# Design review: a minibinder against a Glomeraceae myb-type domain

The binder covers a helical surface of an HTH myb-type domain-containing protein from Glomeraceae. Aromatic and aliphatic side chains share this surface with glutamines, serines and several positively charged residues.

Target sequence: MKKKFSPVVDSIIKRGMSKGDHQPRRFARISKCLPQYNPKQIRNRWREKLDPNLCHDPLSEREKQFIIQWISISKMKQKNDRISWVCLRHDLKTKFYITRPENVLKNYWYSRQRRLGEPAREGPSNKPAIPYLLNY

Starting binder, 70 residues: SERARRRLRRRLERLLRRFLRAQGISPSSAEGREQLAEAFALAEVMLPGELSYKDEPLAPLRRRMLRAAQ

This is the structural model for those sequences.
Amino acid sequence: MKKKFSPVVDSIIKRGMSKGDHQPRRFARISKCLPQYNPKQIRNRWREKLDPNLCHDPLSEREKQFIIQWISISKMKQKNDRISWVCLRHDLKTKFYITRPENVLKNYWYSRQRRLGEPAREGPSNKPAIPYLLNY
Amino acid sequence: SERARRRLRRRLERLLRRFLRAQGISPSSAEGREQLAEAFALAEVMLPGELSYKDEPLAPLRRRMLRAAQ
């Protein structure tokens, strides 16, 4: 079902991006060379995997705190719980000068939310409450 | 309105202090105060005019945030 990007396809995308075309047409132009992919698929592959400016190192503690703060503040602004990963990625780059794949930010947040949403039962917890204190 | 702005600021402060305590950081410690200041500066950027009183500019907080980022 989902199309797999091969090293050959990736090379074609990278070469197309190095030509210095700065506008949305660059993904459409590359898509003409790769008829099995639409421009949105090519843009996503670039922004998540191929862009040489991407940082693939683990998130720093300062970046993690920024993500949490940013999302918390964003939720005070809007009634819905939608998170704009594009905006978060942009603001993180503005503060830290680091470009991150959106999926890294998304995975960090939901992994954290899953840990914090674990039911309060007898047993270990990632929550700040320590079992030997048992003071709720 | 000014009342709505004060209520939002107090609500934001409570959430941020709770967040710090959940991380084991006292909001009154040097680290806690610094993180609160950074979070409020970020909030002023993300919620323009929502935290300011009577259209006061956000420049002092933004300058602190930019200086701290250097």
């Amino acid at each position: 079902m989902k199309k797999k990007f091969s090293p050959v396809v990736d090379s074609i995308i990278k070469r197309g991006m190095s030509k210095g075309d700065h506008q949305p047409r660059r993904f459409a132009r590359i898509s003409k060379c790769l008829p099995q992919y639409n421009p949105k698929q090519i843009r996503n592959r670039w922004r998540e995997k191929l862009d040489p400016n991407l940082c693939h190192d683990p998130l720093s503690e300062r970046e993690k705190q920024f993500i949490i703060q940013w999302i918390s503040i964003s939720k005070m602004k809007q009634k819905n719980d939608r998170i704009s990963w594009v905006c978060l990625r942009h603001d993180l780059k503005t503060k830290f000068y680091i470009t991150r794949p959106e999926n890294v930010l998304k995975n960090y947040w939901y992994s954290r939310q899953r840990r914090l949403g674990e039911p309060a039962r007898e047993g270990p917890s990632n929550k700040p409450a320590i079992p030997y204190l048992l003071n709720y | 309105s000014e009342r709505a702005r004060r209520r939002l600021r107090r609500r934001l402060e409570r959430l941020l202090r709770r967040f710090l305590r959940a991380q084991g950081i006292s909001p009154s410690s040097a680290e806690g105060r610094e993180q609160l200041a950074e979070a409020f500066a970020l909030a002023e950027v993300m919620l323009p005019g929502e935290l300011s009183y009577k259209d006061e500019p956000l420049a002092p907080l933004r300058r602190r945030m930019l200086r701290a980022a250097q």

Most of the site lies between target Arg62 and Lys77, with Thr94, Lys95, Arg112 and Leu116 completing it. All structures and binding effects here are computed rather than measured, and they may be mistaken. Every substitution is made in the binder, on the best design so far.

## 1. Gln23Asn

With Gln23Asn in place, the binder is predicted to roughly match the starting design. The substitution shortens a side chain in helix 1 while keeping its amide. Neither version can be placed reliably on the target, so there are no contacts to compare, and Gln23 stays.

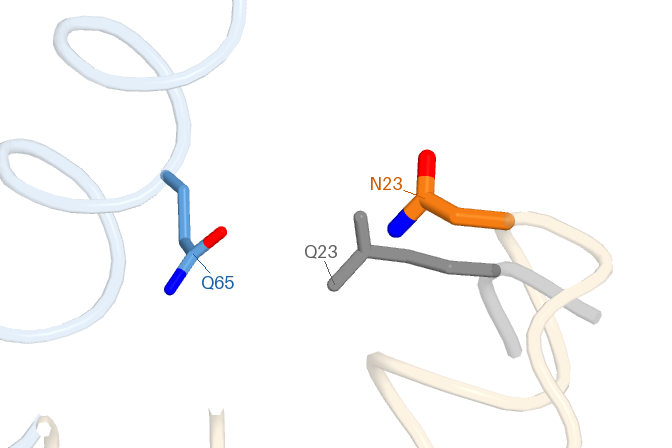
Gln23Asn near target Gln65, with the old side chain in gray, the new one in orange and the target residue in blue. These views use one predicted model apiece and draw its polar contacts as dashes; the text counts only contacts that most of the models share.

## 2. Ala22Leu

Predicted binding after Ala22Leu: reduced, tentatively. Leucine adds hydrophobic bulk to helix 1, but the binder still has no well-defined position on the target, which leaves the loss unexplained. The starting design remains the best so far.

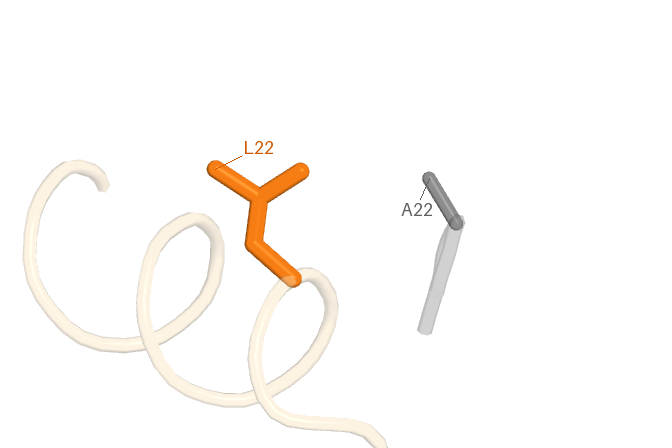
Ala22Leu, with the old binder laid onto the new pose and no target residue close enough to draw.

## 3. Ala22Glu

In the Ala22Glu variant, the modelled interaction with the target is strengthened. The binder now takes a defined position, with its Glu22 just reaching target Arg112 and Leu116. Since leucine does not help here, attraction between the carboxylate and the arginine is a likelier cause than added size. Glu22 is carried forward.

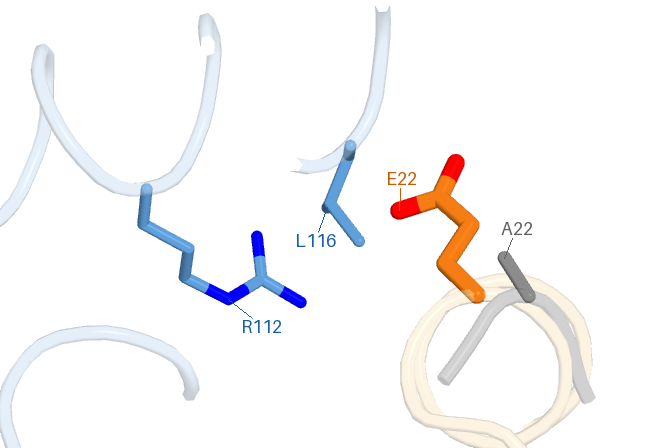
Ala22Glu beside target Arg112 and Leu116, with the old binder laid onto the new pose.

## 4. Ala69Trp

As a result of Ala69Trp, predicted affinity decreases. Binder Ala69, in the loop at the end of the chain, grazes target Lys95. With tryptophan the placement of the binder becomes uncertain, perhaps because this edge of the site cannot accommodate a large ring. Alanine stays.

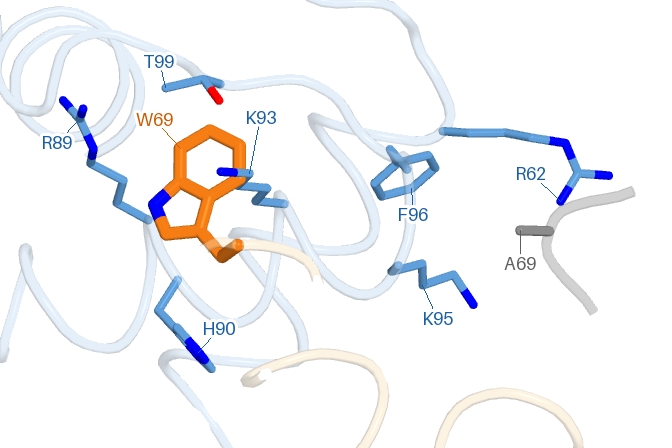
Ala69Trp laid onto the earlier pose, among target residues including Arg62, Lys93, Lys95 and Phe96.

## 5. Ala43Arg

I'd call Ala43Arg a heavy loser for predicted binding. Binder Ala43 in helix 2 rests against target Ile73, whereas the arginine variant finds no dependable binding position. A long, charged side chain probably fits poorly where a methyl group meets a hydrophobic surface. The substitution is dropped.

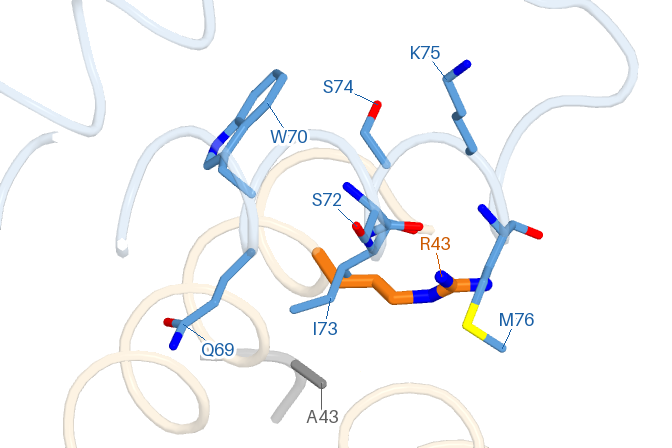
Ala43Arg laid onto the earlier pose, with target Ile73 and neighbors including Gln69, Trp70 and Met76.

## 6. Leu42Met

Binding after Leu42Met is predicted to be weaker. Binder Leu42 in helix 2 nestles among target Phe66, Gln69, Trp70 and Ile73, and with methionine the complex is no longer well defined. Both side chains are hydrophobic, which suggests that leucine's branched shape matters. Leucine is retained.

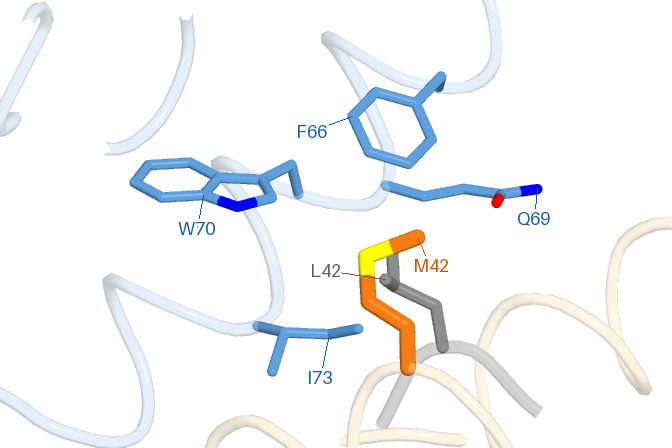
Leu42Met with target Phe66, Gln69, Trp70 and Ile73.

## 7. Leu66Glu

With Leu66Glu in place, the binder is expected to perform about as well as the best design so far. Binder Leu66 in helix 3 only brushes target Thr94 and Lys95, and glutamate makes no consistent contact. That light touch apparently contributes little, but with no gain, leucine stays.

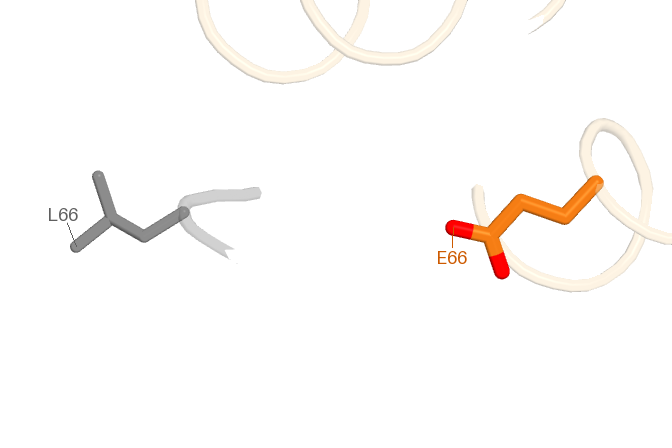
Leu66Glu, with the old binder laid onto the new pose and no target residue near enough to show.

## 8. Glu34Arg

Computed binding after Glu34Arg: improved, tentatively. Binder Glu34 in helix 2 makes only glancing contact with target Arg62. Arginine forms a hydrogen bond to target Gln65, although it also brings a like charge close to Arg62. The new bond may outweigh the repulsion, a result that charge pairing alone would not suggest. Arg34 is carried forward.

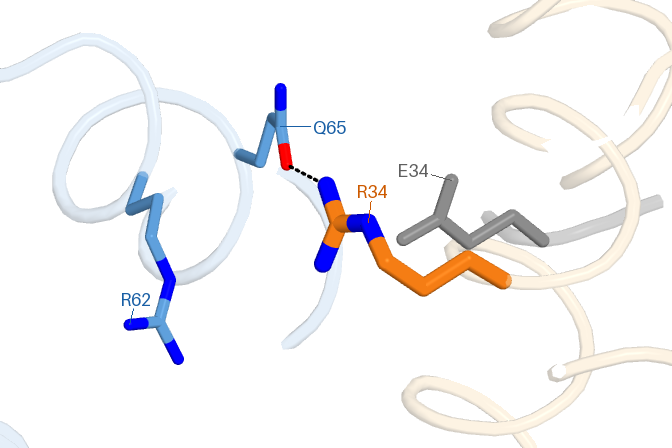
Glu34Arg with target Arg62 and Gln65.

## 9. Leu8Met

In the Leu8Met variant, the predicted interaction is strengthened. Both the old and the new side chain in helix 1 lie against target Met76, so the contacts do not explain the gain. Flexible methionine may simply fit that partner more closely. Met8 joins the best design so far.

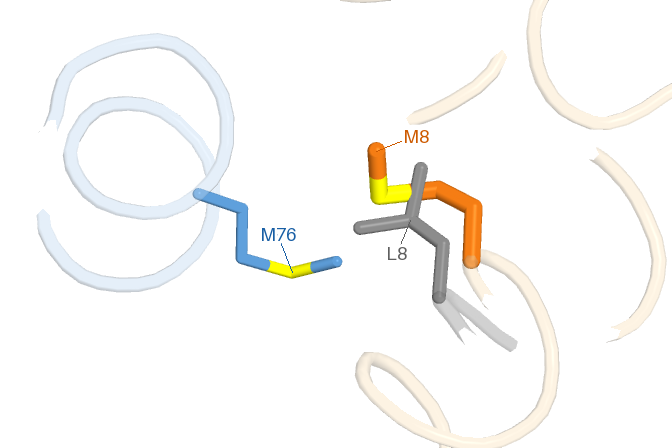
Leu8Met with target Met76.

## 10. Gln35Leu

As a result of Gln35Leu, computed affinity falls sharply. Binder Gln35 in helix 2 sits against target Gln65 and shares a backbone hydrogen bond with target Gln69. The leucine variant has no reliable placement, plausibly because a nonpolar side chain cannot replace an amide in these polar surroundings. Glutamine stays.

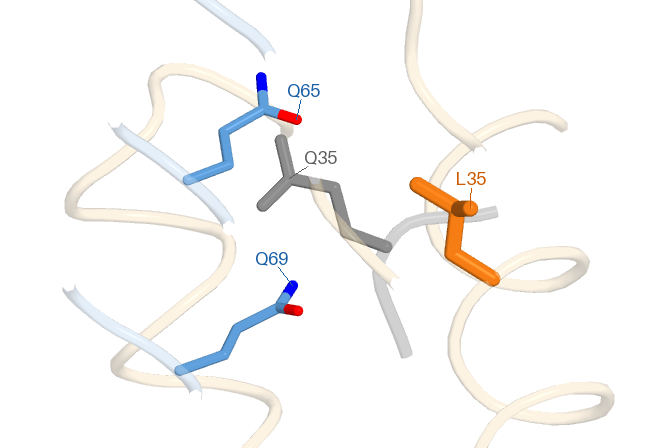
Gln35Leu laid onto the earlier pose, with target Gln65 and Gln69.

## 11. Met46Glu

I'd call Met46Glu a loser by a wide margin for modelled binding. Binder Met46 in helix 2 covers target Trp70, Ile73 and Ser74, and with glutamate the binder no longer settles convincingly. The likely cost is burying a charge against a largely hydrophobic patch. Methionine is kept.

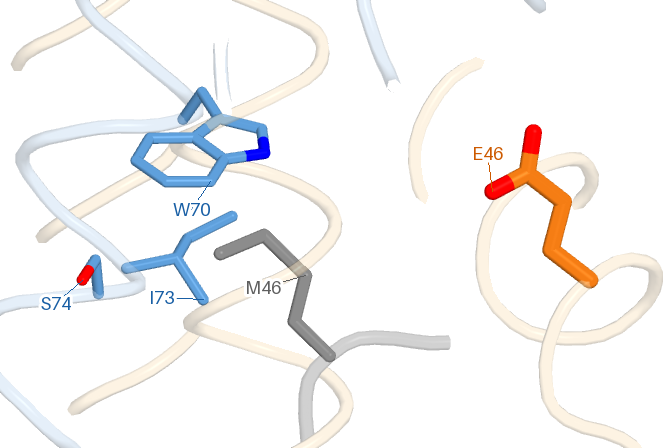
Met46Glu laid onto the earlier pose, with target Trp70, Ile73 and Ser74.

## 12. Glu22Tyr

Binding after Glu22Tyr is predicted to be much weaker. In the best design so far, binder Glu22 forms a salt bridge with target Arg112. Tyrosine instead leans on target Ile130, and the binder shifts. The new packing seems a poor exchange for the charge pair, consistent with glutamate also outranking alanine and leucine here. Glu22 stays.

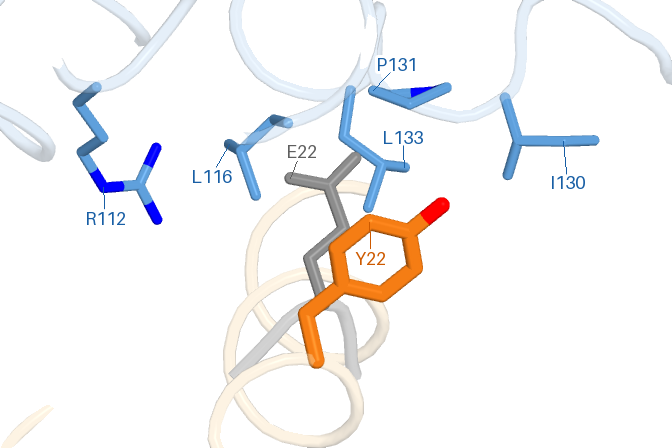
Glu22Tyr with target Arg112, Leu116, Ile130, Pro131 and Leu133.

## 13. Glu38Val

With Glu38Val in place, the binder is predicted to fall far behind the best design so far. Binder Glu38 in helix 2 only skims target Arg62, Gln69 and Lys95, yet valine leaves the complex poorly defined. Such light contacts do not explain so large a loss. Glutamate may offset the nearby positive charges, and valine is also less suited to a helix. Glutamate is retained.

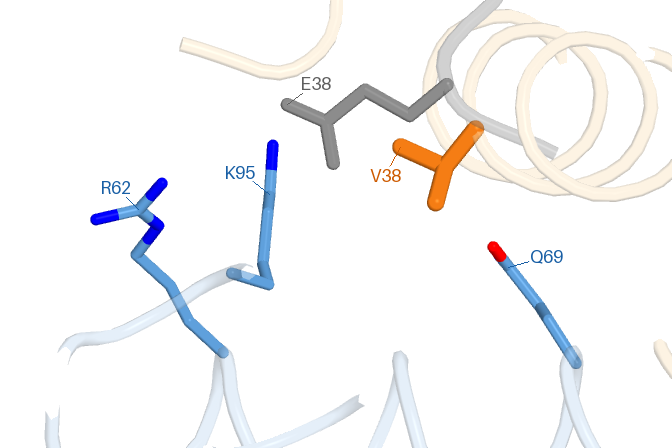
Glu38Val with target Arg62, Gln69 and Lys95.

## 14. Phe19Ile

Modelled binding after Phe19Ile: improved, tentatively. Binder Phe19 in helix 1 contacts target Ile68 and Arg112, while isoleucine keeps only Ile68. The binder shifts, and its Gln35 loses the backbone hydrogen bond with target Gln69. The smaller side chain may let the helices seat better, though the contacts alone do not show why. Ile19 is carried forward.

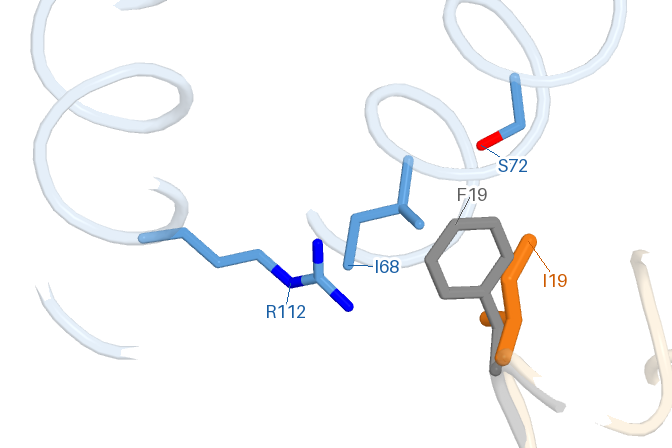
Phe19Ile with target Ile68, Ser72 and Arg112.

## 15. Leu15Gln

In the Leu15Gln variant, the computed interaction is roughly preserved. Binder Leu15 in helix 1 presses against target Ser72 and Met76, which glutamine touches only lightly. Meanwhile, the backbone hydrogen bond between binder Gln35 and target Gln69 returns. The two effects may cancel, and leucine stays.

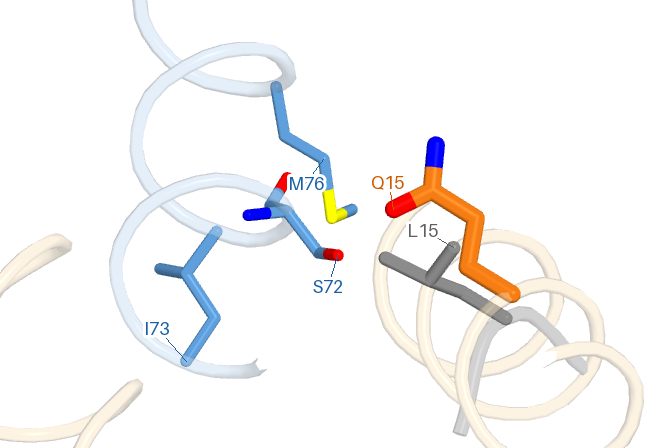
Leu15Gln with target Ser72, Ile73 and Met76.

## 16. Leu47Ile

As a result of Leu47Ile, expected affinity decreases. Binder Leu47, in the loop after helix 2, reaches both target Ile73 and Lys77, whereas isoleucine meets only Lys77. Moving the branch nearer the backbone appears to cost useful hydrophobic contact. The substitution is not kept.

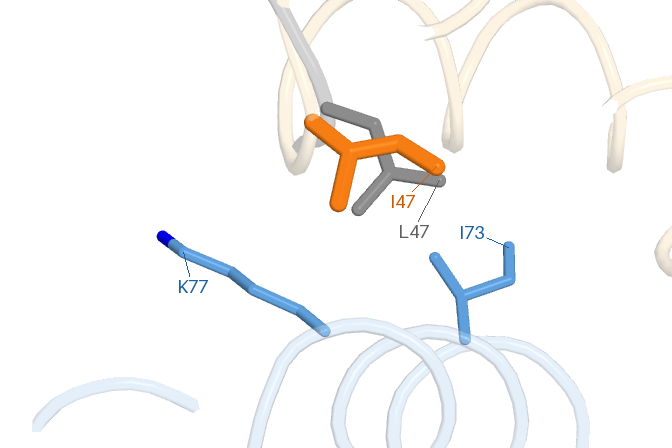
Leu47Ile with target Ile73 and Lys77.

## 17. Met46Phe

I'd call Met46Phe a major loser for predicted binding. Where binder Met46 fits against target Trp70, Ile73 and Ser74, phenylalanine yields no trustworthy arrangement. Taken with Met46Glu, this suggests that the patch needs a side chain that is both nonpolar and adaptable in shape, which a rigid ring is not. Methionine stays.

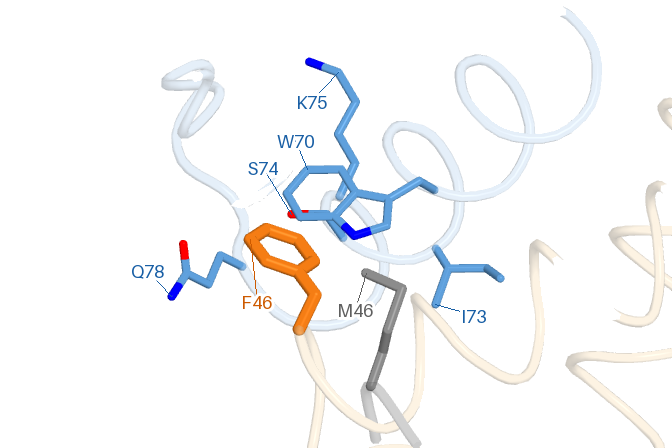
Met46Phe laid onto the earlier pose, with target Trp70, Ile73, Ser74, Lys75 and Gln78.

## The resulting design

The best design overall is Leu8Met+Phe19Ile+Ala22Glu+Glu34Arg, which is predicted to bind far better than the start.

Final sequence: SERARRRMRRRLERLLRRILREQGISPSSAEGRRQLAEAFALAEVMLPGELSYKDEPLAPLRRRMLRAAQ

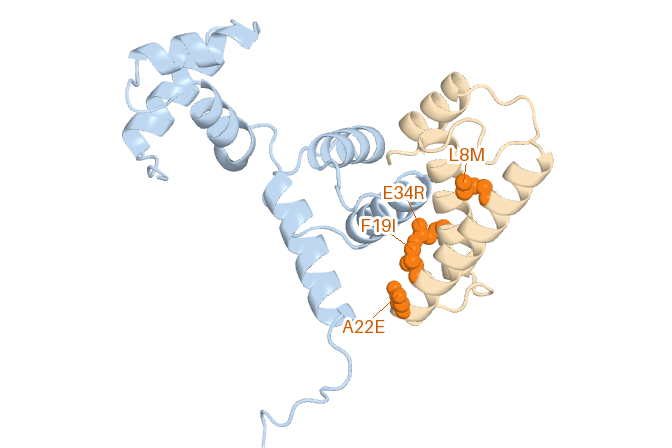
The whole final complex, with the target in pale blue, the binder in pale orange and the side chains that differ from the start as orange spheres.

## What this target wants from a binder

The predictions favor a closely fitted hydrophobic center around target Trp70 and Ile73. The binder supplies it with branched Leu42, small Ala43, flexible Met46 and, from the following loop, Leu47. Charge at binder positions 43 or 46 and an aromatic ring at 46 fare very poorly in the variants tried. Even the conservative Leu42Met and Leu47Ile lose ground, so shape appears to matter alongside hydrophobicity.

On binder helix 1, the predictions favor methionine at position 8 against target Met76, isoleucine over phenylalanine at 19 against target Ile68, and glutamate at 22 to pair with target Arg112. Leucine and tyrosine are best avoided at 22. Binder Arg11 and Leu12 also contact target Met76, and binder Ala39 on helix 2 meets target Gln69, but these positions are untested.

At the polar edge of the site, the predictions favor keeping binder Gln35, which hydrogen-bonds to target Gln65 in the final complex, and binder Glu38. The nonpolar replacement tried at each is very costly. Arginine is preferred to glutamate at binder position 34, though the reason is uncertain: in the final complex it remains near target Arg62 without its earlier hydrogen bond. Binder positions 15 and 66 look more forgiving, each accepting a polar substitution with little change in predicted binding.